# Designing a nanobody against an SMP-30/gluconolactonase/LRE-like protein

The target is a bacterial protein containing an SMP-30/gluconolactonase/LRE-like region, and the sequence used here may be just one domain of it.

Target sequence: MEFLLVSSANSDEVLRYDATTGFFLDVFASGGGLDNPFGLTFGPDGNLYVSSSLTDQVLRYDGTTGFWRCTFWG

Starting nanobody: EVQLVESGGGLVQAGGSLRLSCAASGFTFPISATYWYRQAPGKEREWVAAIDNRGNTYYADSVKGRFTISRDNSKNTVYLQMNSLKPEDTAVYYCNVNAQLSVFAVFAYWGQGTQVTVSS

Predicted structure:
């Protein structure tokens, strides 16, 4: 199964698309204070790290469920 | 065409060992790490181990000292050696690779999973 995850600054979300069709699937991650997301990457622990540009934070979301796990000052 | 093919699952008695394989092909973007996850019936999928592109390895506390992740670059294959298996290790094990497209976008690829069953 193949997904594309994209940070969406206008909606303050990480969006998930089907990587084969390009079809929008759902909002993968949001919340926890995410504001104007920019960079995202998976860390070695399997979690998704997203920079929150307007708060100068990095948020950690569960890499499979997208649930917010914690916030790091960055 | 991206493919992840997992293999090596099976039935084993507690205390036994299995080696899982994840063969990857068709990637055209940088890959920073390869991951193993597992999902037991009725539970959320949980991270187990990772190996990054520098060869550093990382493990969940529940498997440290028992599981070893390794990579054979000549075969584009990542292995999970599972020793001292316990019934609580029973799960479907998934291989995952994430390919960084840009700073704001990442592809996530998942294998179909391989069943590991540890009998007491």
């Amino acid at each position: 199964m193949e997904f594309l995850l994209v940070s969406s600054a206008n909606s303050d979300e990480v969006l998930r698309y089907d990587a084969t069709t390009g079809f929008f699937l759902d909002v993968f991650a949001s919340g926890g204070g995410l504001d104007n997301p920019f960079g995202l990457t998976f860390g070695p622990d399997g979690n998704l790290y997203v920079s929150s540009s307007l708060t100068d934070q990095v948020l950690r979301y569960d890499g499979t469920t997208g649930f917010w796990r914690c916030t790091f000052w960055g | 065409e991206v493919q992840l093919v997992e293999s090596g699952g099976g039935l084993v008695q507690a205390g036994g060992s299995l080696r899982l394989s994840c063969a990857a092909s068709g990637f055209t973007f940088p890959i920073s790490a390869t991951y193993w996850y597992r999902q037991a019936p009725g539970k959320e999928r949980e991270w187990v181990a990772a190996i990054d592109n520098r060869g550093n390895t990382y493990y969940a506390d529940s498997v440290k000292g028992r599981f070893t992740i390794s990579r054979d670059n000549s075969k584009n294959t990542v292995y999970l050696q599972m020793n001292s298996l316990k019934p609580e290790d029973t799960a479907v094990y998934y291989c995952n690779v994430n390919a960084q497209l840009s700073v704001f976008a990442v592809f996530a690829y998942w294998g179909q999973g391989t069943q590991v069953t540890v009998s007491s």

The site comprises strand residues, mainly target Met1 to Ser7 and Phe38 to Gly43, together with loop residues such as Pro44, Asp45 and Thr64. The nanobody meets the strands chiefly through CDR3, and the loops chiefly through CDR1, CDR2 and its framework. Numbering is sequential along each chain and follows no antibody scheme.

Every statement about binding rests on a computed assessment of a predicted structure, with nothing measured. Each mutant carries one or more swaps in the nanobody and is compared with the incumbent, the best design so far.

## 1. Phe107 to Leu

Swapping Phe107 to Leu in CDR3 is predicted to be harmless. The phenylalanine lies against target Leu4 and Ala19, while leucine reaches only Leu4. Nanobody Val106 and Trp110 each lose a contact too. An aromatic ring seems dispensable here, but with no gain the starting design remains the incumbent.

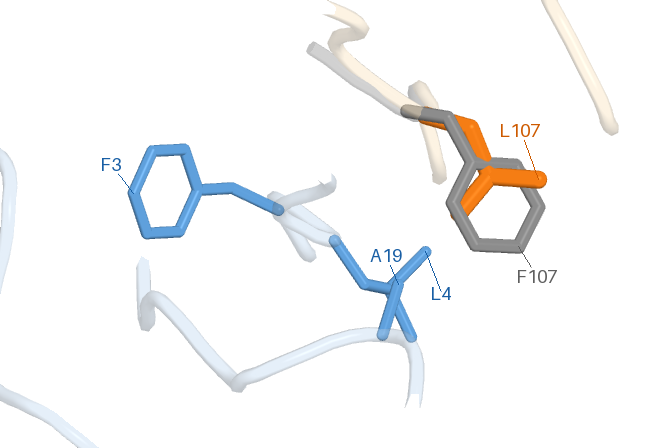
Phe107 to Leu beside target Phe3, Leu4 and Ala19, with the old side chain in gray, the new one in orange and target residues in blue. In every panel, a dashed line is a polar contact in that particular model; the discussion ignores those that don't recur across predictions.

## 2. Leu101 to Ile, Ala105 to Met, Tyr109 to Asn

This mutant combines three CDR3 swaps, Leu101 to Ile, Ala105 to Met and Tyr109 to Asn, and the calculation has no preference between it and the incumbent. Residue 101 only grazes target Leu4 in either form. Met105 settles against target Leu4 and Val6, which alanine hardly reaches, and residue 109 stays against target Glu2. Individual effects could be small or could cancel. None of the swaps is kept.

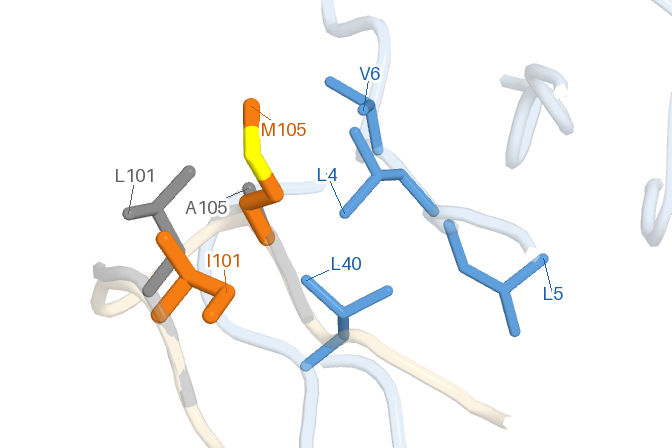
Ala105 to Met and Leu101 to Ile, with target Leu4, Leu5, Val6 and Leu40.

## 3. Ser32 to Phe, Val106 to Lys, Tyr109 to Phe

With Ser32 to Phe in CDR1, plus Val106 to Lys and Tyr109 to Phe in CDR3, the nanobody is far less likely to bind, by the model. No reliable binding arrangement emerges, and the mutant is discarded.

In the incumbent, Ser32 has no stable partner and Tyr109 touches target Glu2. Val106 forms a backbone hydrogen bond with target Leu5 and nestles among target Leu5, Leu40 and Phe42. Burying a charged lysine in that hydrophobic patch is the likeliest problem, though the swaps are not tested separately.

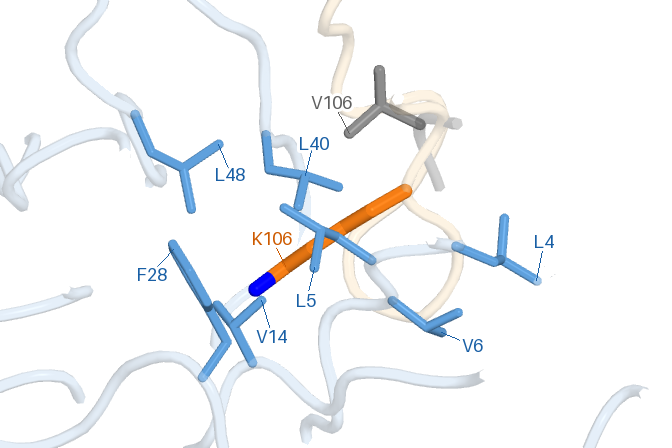
Val106 to Lys, laid onto the incumbent's pose, with target Leu4, Leu5, Val6, Val14, Phe28, Leu40 and Leu48.

## 4. Asn98 to Asp

Asn98 to Asp, in CDR3, is disfavored by the calculation. Asparagine rests against target Phe42. The aspartate instead forms salt bridges with target Arg60 and Arg69, and the nanobody docks differently. A negative charge may sit poorly beside the phenyl ring, and the new salt bridges evidently do not make up for the change. Asn98 stays.

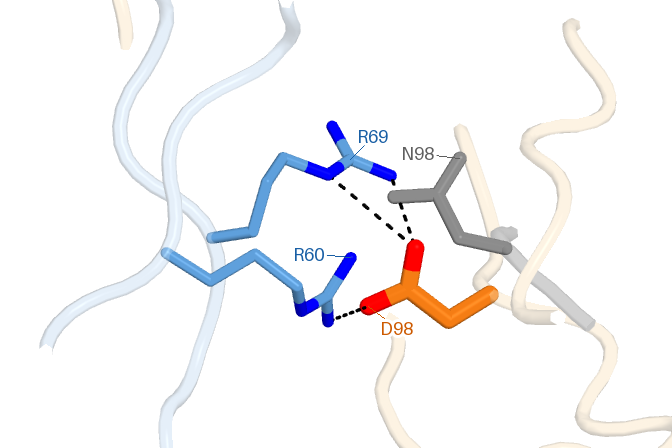
Asn98 to Asp with target Arg60 and Arg69, the incumbent laid onto the mutant's pose.

## 5. Ala108 to Met

Changing Ala108 to Met in CDR3 is expected to enhance affinity. Alanine offers a backbone hydrogen bond to target Phe3. Methionine preserves it and adds side-chain contact with target Phe3 and Phe42. Its flexible, nonpolar chain probably fills space by these rings that a methyl group leaves empty. This mutant becomes the incumbent.

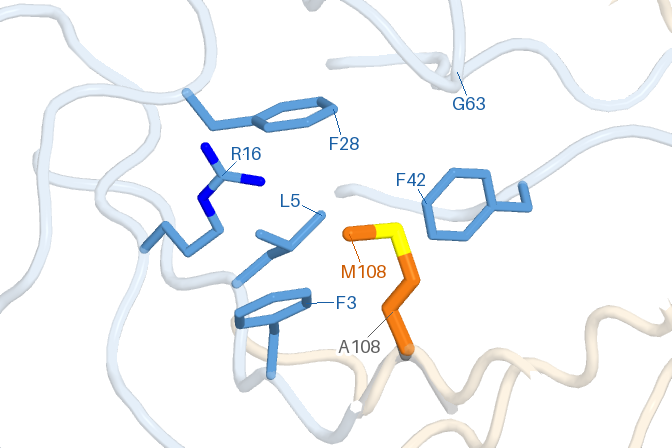
Ala108 to Met among target Phe3, Leu5, Arg16, Phe28, Phe42 and Gly63.

## 6. Tyr35 to Leu, Tyr58 to Trp, Phe107 to Leu

Together, Tyr35 to Leu in CDR1, Tyr58 to Trp in CDR2 and Phe107 to Leu in CDR3 leave predicted binding about level. Tyr35 hydrogen-bonds to the backbone of target Gly43 and covers Gly43, Pro44 and Gly46, whereas leucine loses the bond and just brushes that turn. Trp58 maintains contact with target Pro44, and Leu107 keeps target Leu4 but gives up Ala19. New contacts from nanobody Val2, Gln100 and Trp110 may offset the losses. The incumbent is retained.

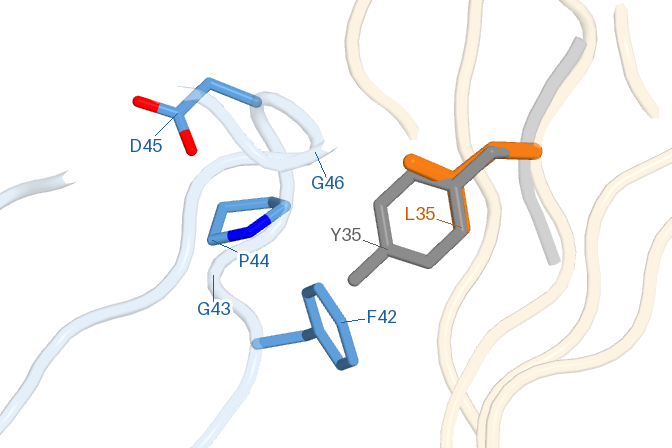
Tyr35 to Leu beside target Phe42, Gly43, Pro44, Asp45 and Gly46.

## 7. Ala105 to Ile

The CDR3 swap Ala105 to Ile brings neither a predicted gain nor a loss. Like methionine in mutant 2, isoleucine turns glancing contact into real packing against target Leu4 and Val6. This surface accepts a larger hydrophobic group without apparently rewarding it, so alanine stays.

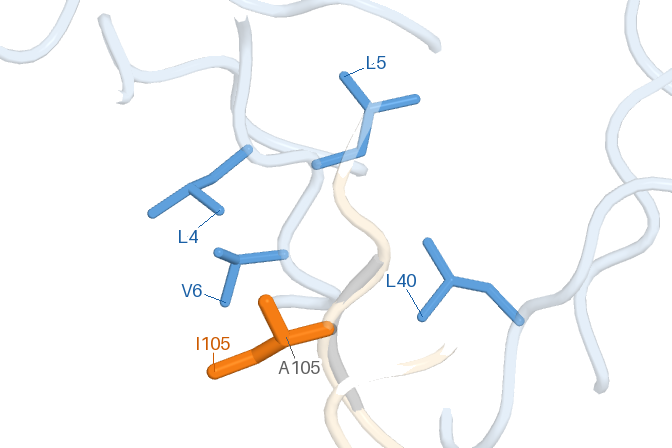
Ala105 to Ile with target Leu4, Leu5, Val6 and Leu40.

## 8. Tyr58 to His

Replacing Tyr58 with His in CDR2 is expected to leave affinity much as it is. Both side chains lie against target Pro44. Flat rings commonly pair well with proline, and the smaller imidazole seems to serve as well as the phenol. The incumbent is unchanged.

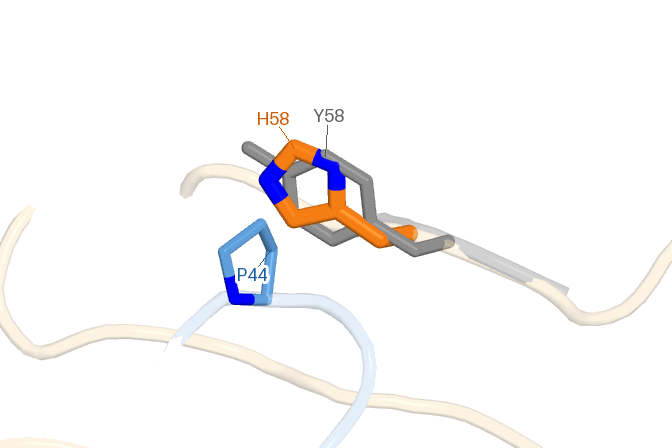
Tyr58 to His next to target Pro44.

## 9. Asn98 to Tyr

Asn98 to Tyr, in CDR3, gives a predicted loss and is not kept. Tyrosine preserves the contact with target Phe42 and even adds a hydrogen bond to its backbone, so the contacts do not explain the result. One possibility is that the ring is awkwardly large for this position.

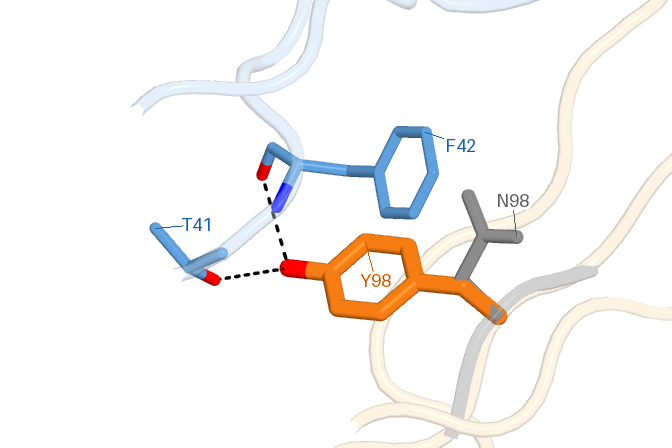
Asn98 to Tyr with target Thr41 and Phe42.

## 10. Phe107 to Tyr

For Phe107 to Tyr in CDR3, the model finds binding about as likely as before. Tyrosine keeps target Ala19 and trades target Leu4 for contact and a hydrogen bond with target Glu2. The hydroxyl suits a glutamate neighbor, but the exchange appears to be an even one. Phenylalanine remains in the incumbent.

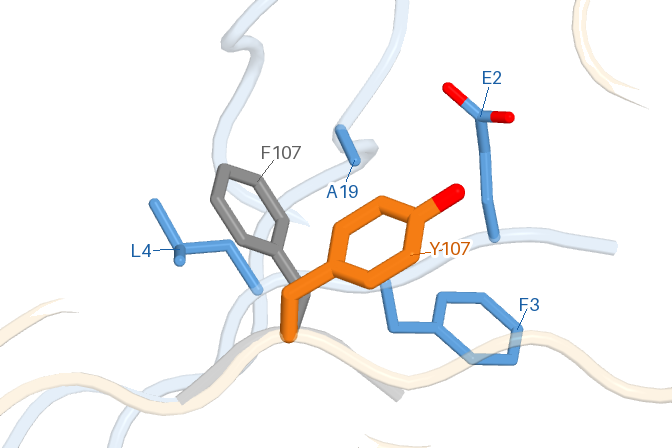
Phe107 to Tyr with target Glu2, Phe3, Leu4 and Ala19.

## 11. Asn98 to Arg

The calculation strongly disfavors Asn98 to Arg in CDR3. Where asparagine sits against target Phe42, the arginine mutant yields no dependable pose at all. Considered alongside aspartate and tyrosine, this suggests a position that needs a compact, uncharged side chain, and arginine is both long and charged. Asn98 is retained.

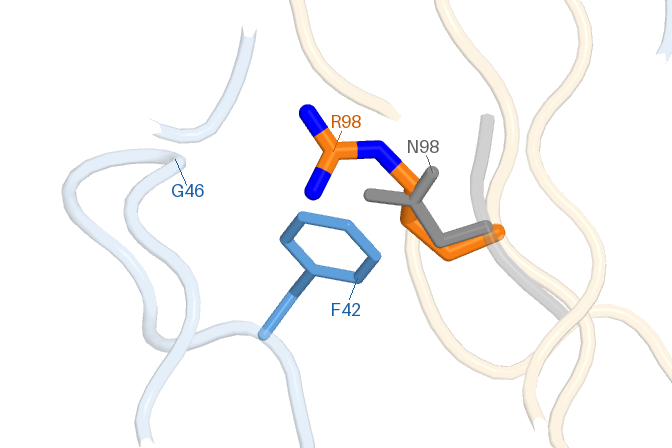
Asn98 to Arg with target Phe42 and Gly46.

## 12. Val103 to Phe

Val103 to Phe, in CDR3, is predicted to be harmless but no help. Either residue leans on target Phe38 and makes a backbone hydrogen bond with target Leu40. That bond needs no particular side chain, and valine may already supply enough nonpolar surface. The swap is set aside.

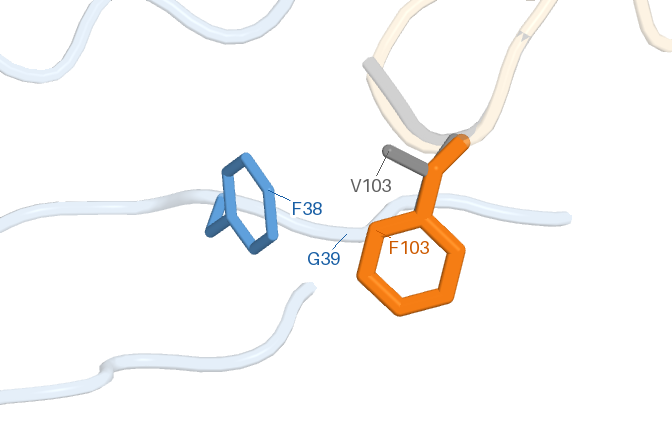
Val103 to Phe beside target Phe38 and Gly39.

## 13. Tyr58 to Arg, Phe104 to Trp, Met108 to Leu

Combining Tyr58 to Arg in CDR2 with Phe104 to Trp and Met108 to Leu in CDR3 is expected to reduce affinity. Arg58 still meets target Pro44. Trp104 keeps the hold on target Ser7 and Phe38 and adds Val6, while Leu108 keeps target Phe3 and Phe42 and adds Leu5. Nanobody Tyr35, however, loses target Pro44. These contacts give no clear explanation, and no single swap can be blamed. The incumbent stands.

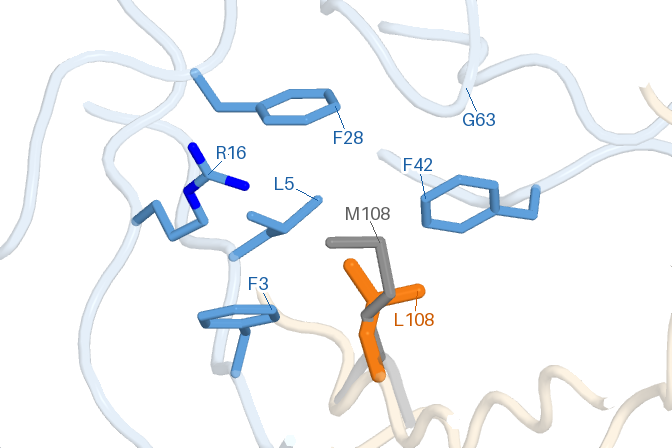
Met108 to Leu among target Phe3, Leu5, Arg16, Phe28, Phe42 and Gly63.

## 14. Tyr58 to Ala

Trimming Tyr58 to Ala in CDR2 is predicted to be harmful. Alanine still touches target Pro44, but a methyl group presumably covers much less of it than tyrosine or histidine does. The extent of a contact can matter as well as its presence. Tyrosine stays.

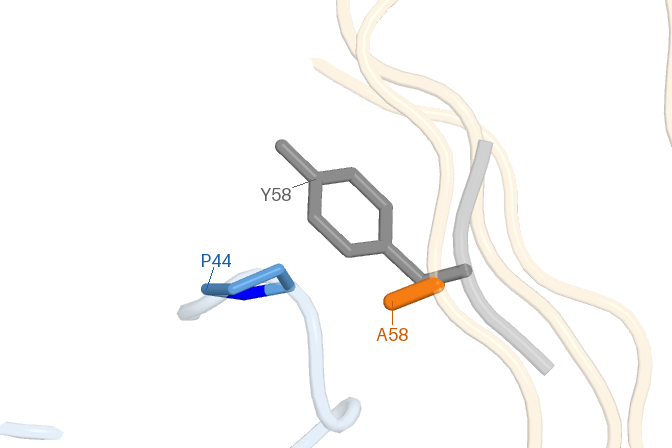
Tyr58 to Ala next to target Pro44.

## 15. Tyr109 to Asn

Tyr109 to Asn, in CDR3, is favored by the calculation. Asparagine keeps tyrosine's contact with target Glu2 and adds a hydrogen bond to the backbone of target Met1. Nanobody Val2 and Phe107 also engage target Glu2, though Phe107 leaves target Leu4. A short amide may suit this polar chain end. The same swap showed no benefit in mutant 2, where it had two companions and lacked both Met108 and the new bond. This mutant takes over as incumbent, carrying Met108 and Asn109.

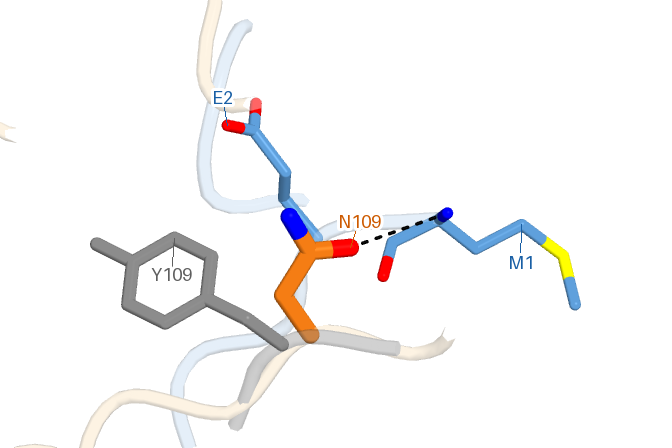
Tyr109 to Asn with target Met1 and Glu2.

## 16. Ala50 to Phe, Tyr58 to Asn, Phe107 to Leu

Ala50 to Phe and Tyr58 to Asn in CDR2, joined by Phe107 to Leu in CDR3, make a nanobody that is more likely to bind, by the model. Phe50 presses against target Pro44, which alanine only skims. Asn58 keeps contact with that proline and adds a hydrogen bond to its backbone. Leu107 stays by target Glu2 and exchanges Ala19 for Leu4.

Elsewhere, nanobody Tyr35 gains a hydrogen bond to the backbone of target Phe42, while nanobody Val2 and Trp110 lose theirs to target Glu2 and Met1. Since Leu107 alone was neutral earlier, a better grip around the proline is a plausible cause, but no swap can claim the credit. All three enter the new incumbent.

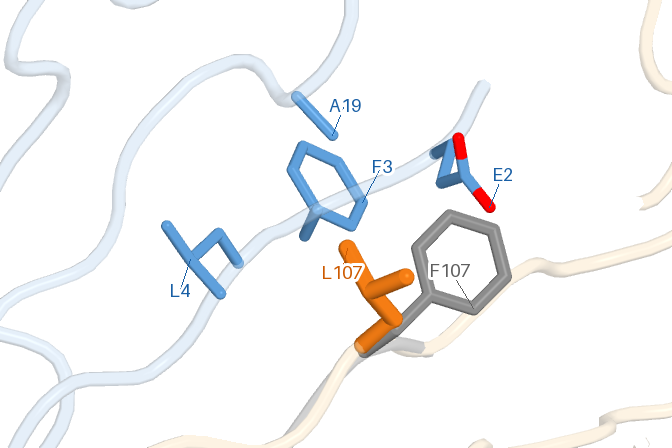
Phe107 to Leu with target Glu2, Phe3, Leu4 and Ala19.

## 17. Phe50 to Tyr

Swapping Phe50 to Tyr in CDR2 is neutral in the calculation. Both rings rest on target Pro44, and the added hydroxyl finds no hydrogen-bond partner on the target. Nanobody Trp110 regains its backbone bond with target Met1, without a net predicted benefit. Phe50 stays.

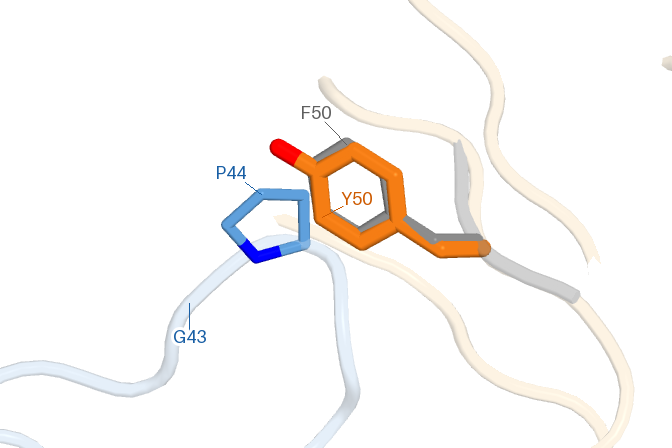
Phe50 to Tyr beside target Gly43 and Pro44.

## The resulting design

The best design is mutant 16, which differs from the start by Ala50 to Phe, Tyr58 to Asn, Phe107 to Leu, Ala108 to Met and Tyr109 to Asn. Its predicted gain over the starting nanobody is large, although confidence in the modelled interface is only moderate.

Final nanobody: EVQLVESGGGLVQAGGSLRLSCAASGFTFPISATYWYRQAPGKEREWVAFIDNRGNTNYADSVKGRFTISRDNSKNTVYLQMNSLKPEDTAVYYCNVNAQLSVFAVLMNWGQGTQVTVSS

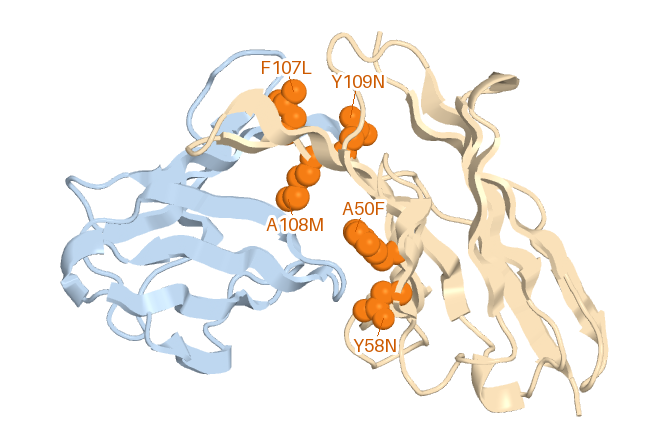
The whole final complex, with the target in pale blue, the nanobody in pale orange and side chains that differ from the start as orange spheres.

## What this target wants from a binder

The predictions favor a CDR3 that lies along the target's strands, with the backbones of nanobody residues 103, 104, 106 and 108 bonded to target Leu40, Ser7, Leu5 and Phe3, respectively. Nonpolar side chains accompany those bonds: Val103 and Phe104 by target Phe38, and Val106 and Met108 in the patch around target Leu5 and Phe42. Methionine is favored over alanine at 108, whereas extra bulk at 103 or 105 earns nothing, and 107 accepts Phe, Leu or Tyr.

Among polar residues, the calculation prefers compact, neutral asparagine at 98 and 109, while nanobody Gln100 bonds to target Leu40 and Thr41. Around target Pro44, it favors an aromatic ring at 50 together with asparagine at 58. With alanine at 50, tyrosine or histidine serves at 58. Nanobody Tyr35 and Tyr37 add hydrogen bonds to the nearby target backbone, though the loss of Tyr35 is tolerated in one combination.

The predictions argue against charge or bulk at 98, alanine at 58 and, less certainly, a charge at 106. They also caution against trusting an added contact for its own sake, since several mutants gain one with no improvement in predicted binding.